Mutations in a minibinder against a Terrabacteria major tail protein

A loop cysteine, flanked by two glutamates, marked one edge of the site on the target, the major tail protein from the Terrabacteria group. The rest of the site spread over strands and neighbouring loops, against which an 88-residue minibinder laid two helices. All structures and effects described here came from computation, and none was measured by experiment.

Target sequence: MATETKAKTIETKGKTITIASVIDVVGALATDSLSGEVYFMDTNKANGSTGQGTKNLKTVVEKGDRLVWTVIFLECEAYAAIDEIIIDKNYCEPEKKTYEGTDVSYWSGTVKKDVKFVPYTIKFKVGTRAESIPTASPLYLVGKDA

Starting binder sequence: GEREEILKLIDKMLDLSIKRIKKNAKSESELQFRFKRVVLQYIFVFARDNLNDDEDKAEFRSILQRKKEEIGMSDVVFDEILAILESI

Backbone model:
């Protein structure tokens, strides 16, 4: 009978999940809303994230995962950026960051504890508009077993 | 696996972006410029963190080649995009 020494180390460690926002800035300014002018995707579809390419993204996360929020905008002459991510800070504390060597910002935060179903809102700075525009409906972090 | 799903999503999201760009662009040159800007944003803020080996980059290049042909992008503009992709 062969005896096998336990050689496997603990392999599970936090992964990086990118959550991208694609924004039609002209449309958002014309309607003063984000109800039809933003779409989301994340890099965790393989582990069960749903709502890819819609305004209703649910990102599957585990404790220790690093989340990165980015913005892609469709206009040549207009700008959009994340102004605020509103989420229960017990689960994640997103902070604004800048890509090294650039003035391009992103937001990141670590999932601080296991998640069941956590809603959040993103407020976007859109063009020269004085006040940020929030997402029209919540986005979610969800647990692997949800 | 996981990176293949990311590339499939990028492929679909580029199609959605092209659809919007085609509706809004007033000329062929504007269409190419808007597409280039969108792709560079995908490369810069998304692909850098998620596509790490030469095979993933080659598959992304293949996706971009198909979109180039779809929208009639010039070789000069496309080569600029590829140079930036190779720089990451």
């Amino acid at each position: 009978m062969a005896t096998e020494t336990k050689a496997k180390t603990i392999e599970t460690k936090g992964k990086t999940i990118t959550i991208a926002s694609v924004i039609d800035v002209v449309g958002a300014l014309a309607t003063d809303s984000l109800s039809g002018e933003v779409y989301f995707m994340d890099t965790n579809k393989a582990n069960g994230s749903t709502g890819q390419g819609t305004k209703n993204l649910k990102t599957v996360v585990e404790k220790g995962d690093r989340l990165v929020w980015t913005v892609i905008f469709l206009e040549c002459e207009a700008y959009a950026a994340i102004d605020e991510i509103i989420i229960d800070k017990n689960y994640c504390e997103p902070e604004k960051k800048t890509y090294e060597g650039t003035d391009v910002s992103y937001w990141s935060g670590t999932v601080k504890k296991d998640v069941k179903f956590v809603p959040y809102t993103i407020k976007f700075k859109v063009g020269t508009r004085a006040e940020s525009i929030p997402t029209a409906s919540p986005l979610y972090l969800v647990g692997k077993d949800a | 696996g996981e990176r293949e799903e990311i590339l499939k999503l990028i492929d679909k999201m580029l199609d959605l972006s092209i659809k919007r760009i085609k509706k809004n662009a007033k000329s062929e040159s504007e269409l190419q410029f808007r597409f280039k800007r969108v792709v560079l944003q995908y490369i810069f803020v998304f692909a850098r963190d998620n596509l790490n080996d030469d095979e993933d980059k080659a598959e992304f290049r293949s996706i971009l080649q198909r979109k180039k042909e779809e929208i009639g992008m010039s070789d000069v503009v496309f080569d600029e995009i590829l140079a930036i992709l190779e720089s990451i």

Each candidate was made from the running best, initially the starting design, and compared with it.

The first candidate, Y42->Q, was predicted to be a worse binder. In helix 2, the tyrosine had rested against target I72, and the variant could not be placed reliably. A polar glutamine was presumably a poor partner for that hydrophobic strand residue.

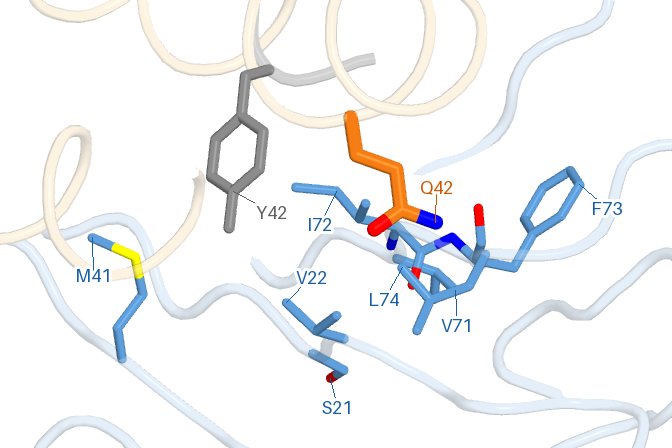
Y42->Q is laid onto the earlier design's pose near target M41 and I72, with the old side chain gray, the new one orange and target residues blue. Here and below, any dashes link polar atoms that lie close in one sampled model; some don't hold up in repeat predictions, and the text doesn't count them.

Carrying R48->Y, the binder formed a weaker predicted interaction than the running best. This helix 2 arginine had only grazed target Y99, and the variant had no dependable pose, so the contacts did not explain the loss.

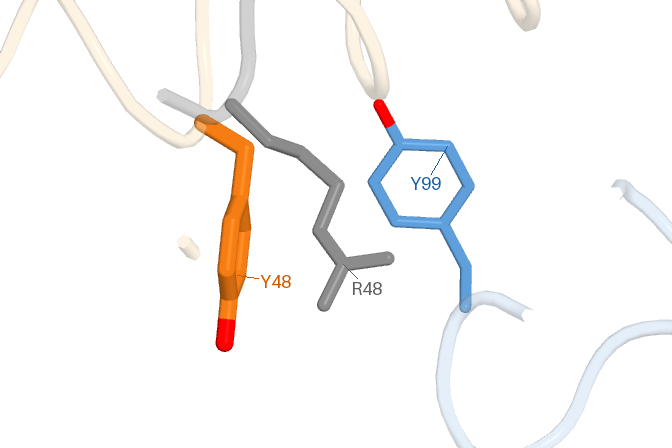
R48->Y is shown beside target Y99.

Together, L9->H, L16->F and R34->L appeared to leave predicted affinity lower. Binder L9 had lain against target M41 and Q52, and binder R34 against target C76, while L16 had no steady partner. The variant's placement was uncertain, and no single mutation could be blamed.

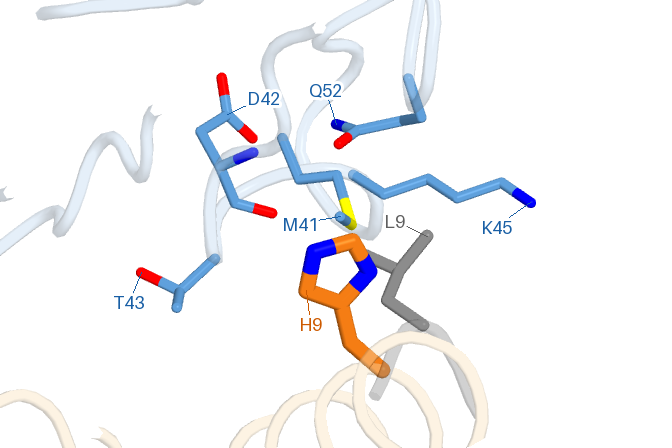
L9->H is shown among target M41, T43 and Q52.

V45->H probably left the binder holding the target far more tightly, according to the prediction. The helix 2 valine had touched target T70 and Y99, with a backbone hydrogen bond to Y99. Histidine kept both neighbours, but the backbone bond now went to T70. Its larger, polar ring may have better suited a patch formed by threonine and tyrosine. The mutation was carried forward.

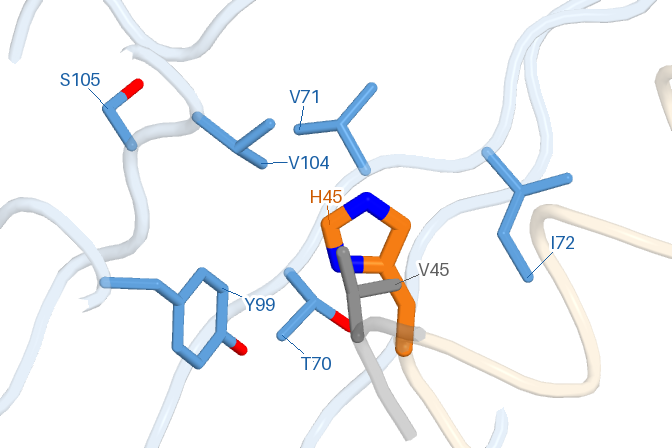
V45->H is shown with target T70, V71 and Y99.

The R20->W variant had far lower computed affinity than the running best. From helix 1, the arginine had formed a salt bridge with target D24, hydrogen-bonded to target Y39 and the G36 backbone, and leaned on target L74. The variant found no reliable pose, perhaps because a bulky, neutral ring gave up those polar links and also fitted poorly.

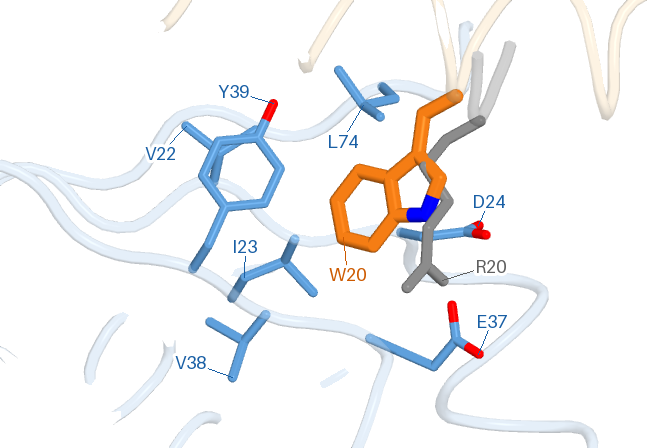
R20->W is shown with target D24, Y39 and L74.

Relative to the running best, D49->Q made the modelled interaction weaker. The helix 2 aspartate had no steady contact, whereas glutamine hydrogen-bonded to target T18, and binder M13 and L16 reached target Y39. However, binder R20 lost its hydrogen bond to Y39, binder H45 its backbone bond to target T70, and binder F46 its contact with target D42. These losses may have outweighed the gains.

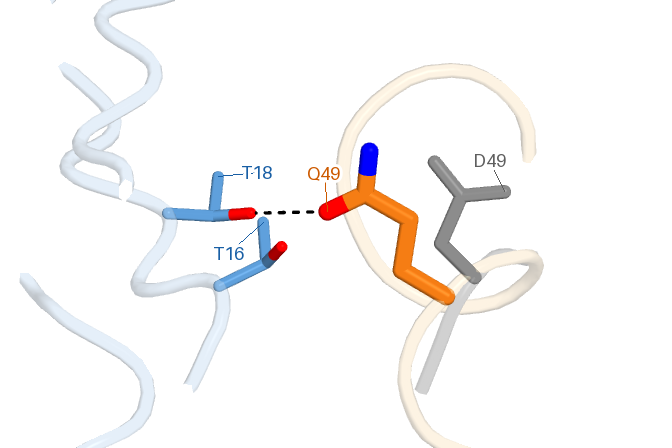
D49->Q is shown beside target T16 and T18.

The candidate with I6->V was predicted to be a far worse binder. The helix 1 isoleucine had sat against target loop residue T43, and the variant could not be positioned with confidence. Valine, one carbon smaller, may have fallen short, although this contact hardly explained so large a loss.

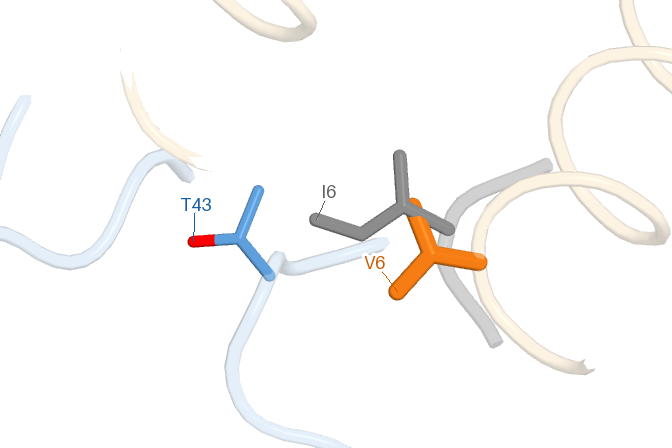
I6->V is shown beside target T43.

With E2->Q, the binder's predicted interaction roughly matched that of the running best. Near the start of helix 1, contact with target A46 gave way to a hydrogen bond to the target T43 backbone, and binder R34 gained a salt bridge with target E77. The charge at position 2 seemed dispensable, but the mutation was not kept.

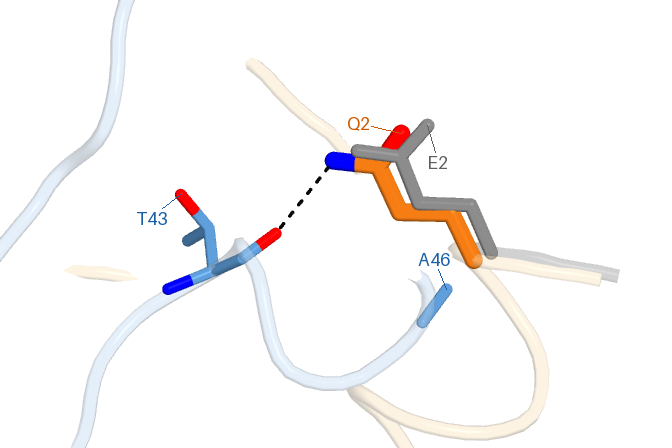
E2->Q is shown with target T43 and A46.

Y42->A seemed to leave computed affinity lower. The tyrosine had covered target M41 and I72, whereas alanine made no lasting contact. Helix 1 contacts shifted too, with binder M13 reaching I72 and binder E5 losing its salt bridge to target K45. Like the glutamine result, this suggested that the hydrophobic patch favored a large ring.

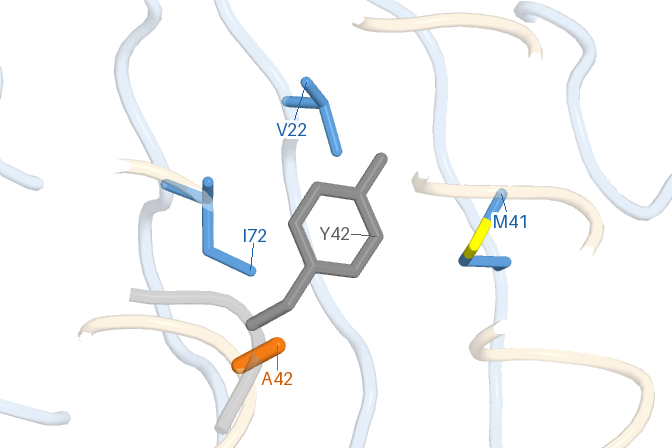
Y42->A is shown with target V22, M41 and I72.

In combination, E2->D, R20->E and F33->Y were expected to leave the binder attached far less tightly. Binder E2 had touched target A46, and binder F33 target C76, but no trustworthy pose emerged for the variant. Glutamate at position 20 may have been repelled by target D24, the arginine's salt-bridge partner, although its effect was not isolated.

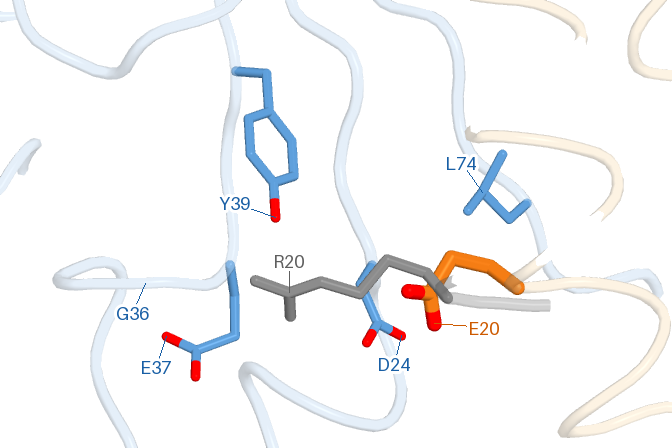
R20->E is shown with target D24, E37 and Y39.

For the F44->M variant, predicted affinity was lower than for the running best. Both side chains reached from helix 2 to target Y99 and V104. Binder M13, L16 and S17 gained contacts with target Y39, but binder R20, H45 and F46 lost the same links as with D49->Q. A flat ring may have seated the helix better than flexible methionine did.

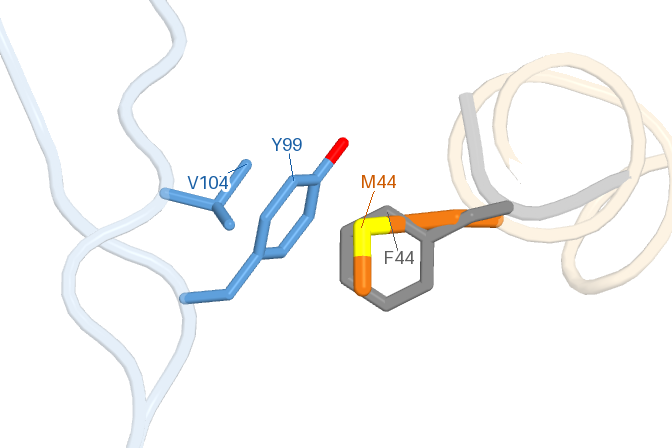
F44->M is shown against target Y99 and V104.

Compared with the running best, E5->R made the computed interaction far weaker. The helix 1 glutamate had formed a salt bridge with target K45, whereas arginine found no steady partner, plausibly because like charges repelled. Binder I6 also left target T43, and binder R20 and R34 lost hydrogen bonds to target Y39 and the L74 backbone, respectively, although R34 gained a salt bridge with target E77.

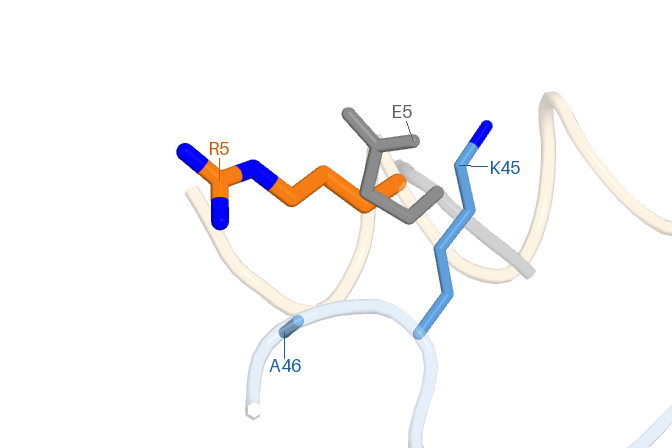
E5->R is shown beside target K45 and A46.

The candidate combining I6->T, Q41->N and Y42->F was predicted to be a far worse binder. Binder Q41 had lain across target I72 and F73 and hydrogen-bonded to the F73 backbone, while binder I6 and Y42 had met target T43, M41 and I72 between them. All three side chains became smaller and may have lost reach, but the uncertain pose left their separate roles unresolved.

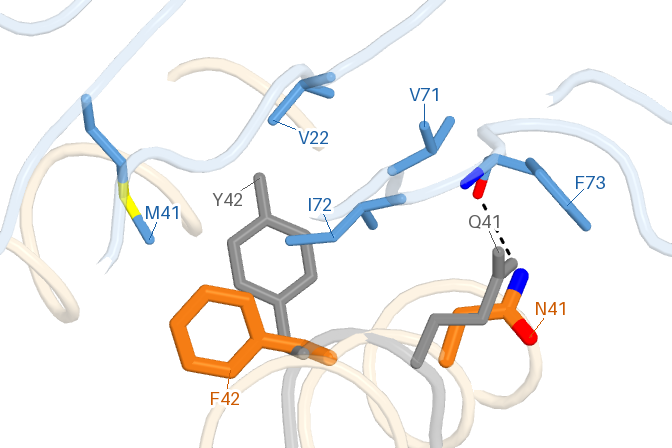
Q41->N and Y42->F are shown with target M41, I72 and F73.

Bearing R20->F, I21->F and V38->I, the binder formed a far weaker modelled interaction than the running best. Binder R20 and V38 had both touched target L74, while binder I21 had no stable contact. No convincing pose was found. Added bulk around L74 may have compounded the loss of the arginine's polar bonds.

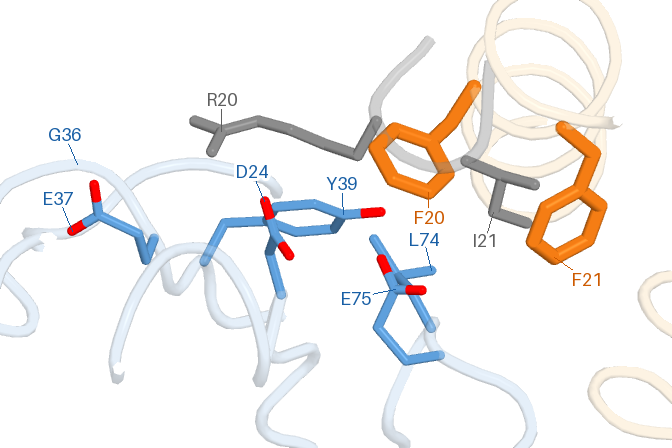
R20->F and I21->F are shown near target D24, L74 and E75.

Taken together, R20->V, R34->N and N50->H appeared to leave predicted affinity higher. Valine gave up the arginine's polar bonds but stayed against target D24 and L74. Binder R34 had formed a salt bridge with target E75 and a hydrogen bond to the L74 backbone; asparagine touched target E75 and C76 and bonded to the C76 backbone. Histidine at position 50 kept the contact with target T43, reached T16 and hydrogen-bonded to T18.

Elsewhere, binder L16, I21 and N24 gained target Y39, L74 and E75, respectively. The binder lost its E5 salt bridge, its Y42 contact with target M41 and its H45 backbone bond to target T70. Smaller side chains may have let the helices settle closer to the cysteine loop, but no mutation could be credited alone. All three were carried forward.

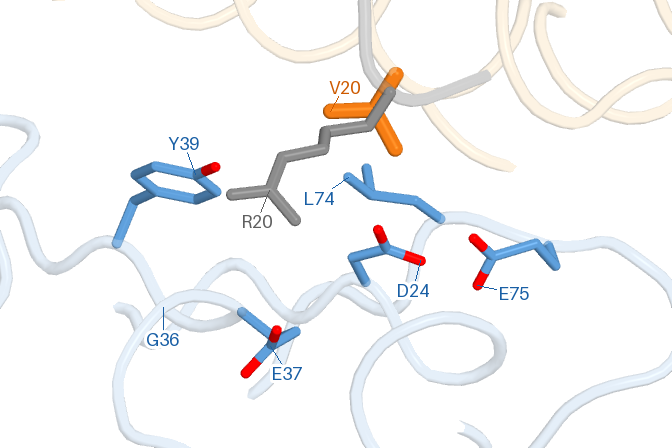
R20->V is shown with target D24, Y39 and L74.

E5->K, L16->K and V20->R were predicted to leave the binder holding on far less tightly. The original helix 1 residues had touched target A46, Y39, and D24 with L74, respectively, and the variant had no reliable placement. Arginine at position 20 had been accommodated earlier, so the lysines were plausible contributors, one near positive target K45 and the other replacing a hydrophobic contact.

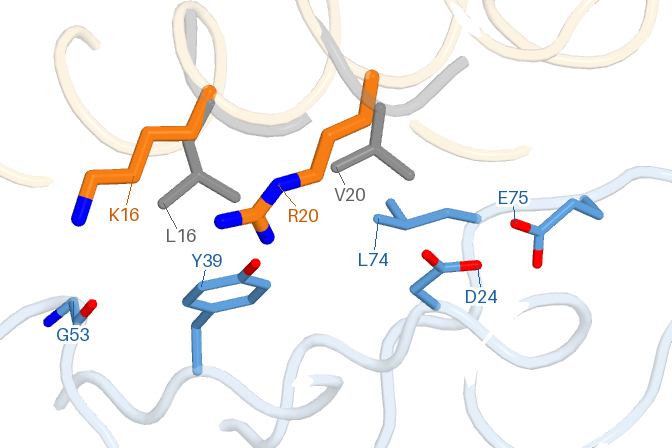
V20->R and L16->K are laid onto the earlier design's pose near target D24, Y39 and L74.

The variant with E5->D, L9->S and D49->Q had a computed affinity similar to that of the running best. Aspartate kept the negative charge and touched target K45 as well as A46. Serine retained target M41 but lost Q52, and position 49 went from brushing target T18 to resting on T16. Among other shifts, binder I10 reached M41, while binder H50 left T16. Gains and losses may have cancelled, and the mutations were not kept.

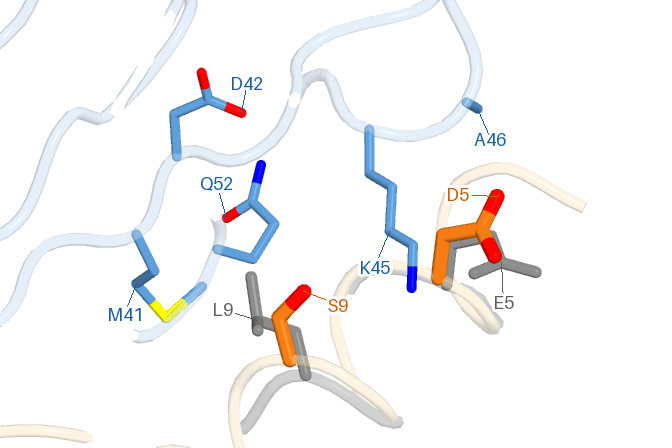
L9->S and E5->D are shown with target M41, K45, A46 and Q52.

The best design overall carried R20->V, R34->N, V45->H and N50->H, and was predicted to bind far better than the starting design, with a confidently modelled interface.

Final binder sequence: GEREEILKLIDKMLDLSIKVIKKNAKSESELQFNFKRVVLQYIFHFARDHLNDDEDKAEFRSILQRKKEEIGMSDVVFDEILAILESI

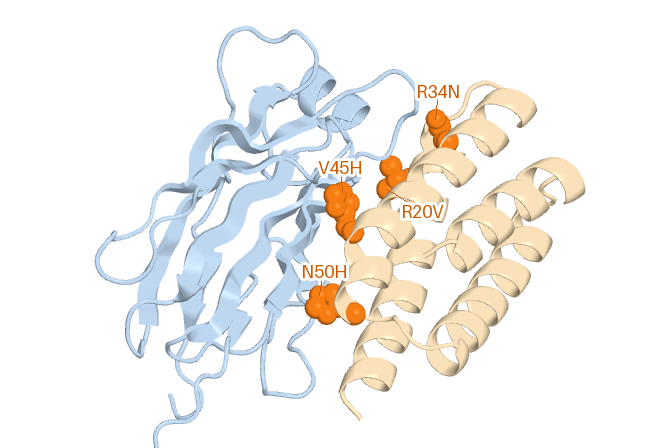
The final complex is shown with the target pale blue, the binder pale orange and side chains that differ from the start as orange spheres.

On helix 2, the predictions favored histidine at position 45, the only gain traced to a single mutation, which finally touched target T70 and hydrogen-bonded to the V71 backbone. They also favored aromatic rings at binder position 42, over target I72, and position 44, against target Y99 and V104. Binder Q41 bonded to the target F73 backbone and binder F46 covered target T18, A20, M41 and T43, although neither was tested alone. Compact V20 and N34 near the target's cysteine loop, with H50 beside target T18, were favored as a set.

On helix 1, the predictions favored isoleucine at position 6, against target T43, and an acidic residue at position 5, near target K45. They argued against a positive charge at binder position 5, an aromatic or possibly acidic residue at 20, tyrosine at 48, and removal of the rings at 42 and 44.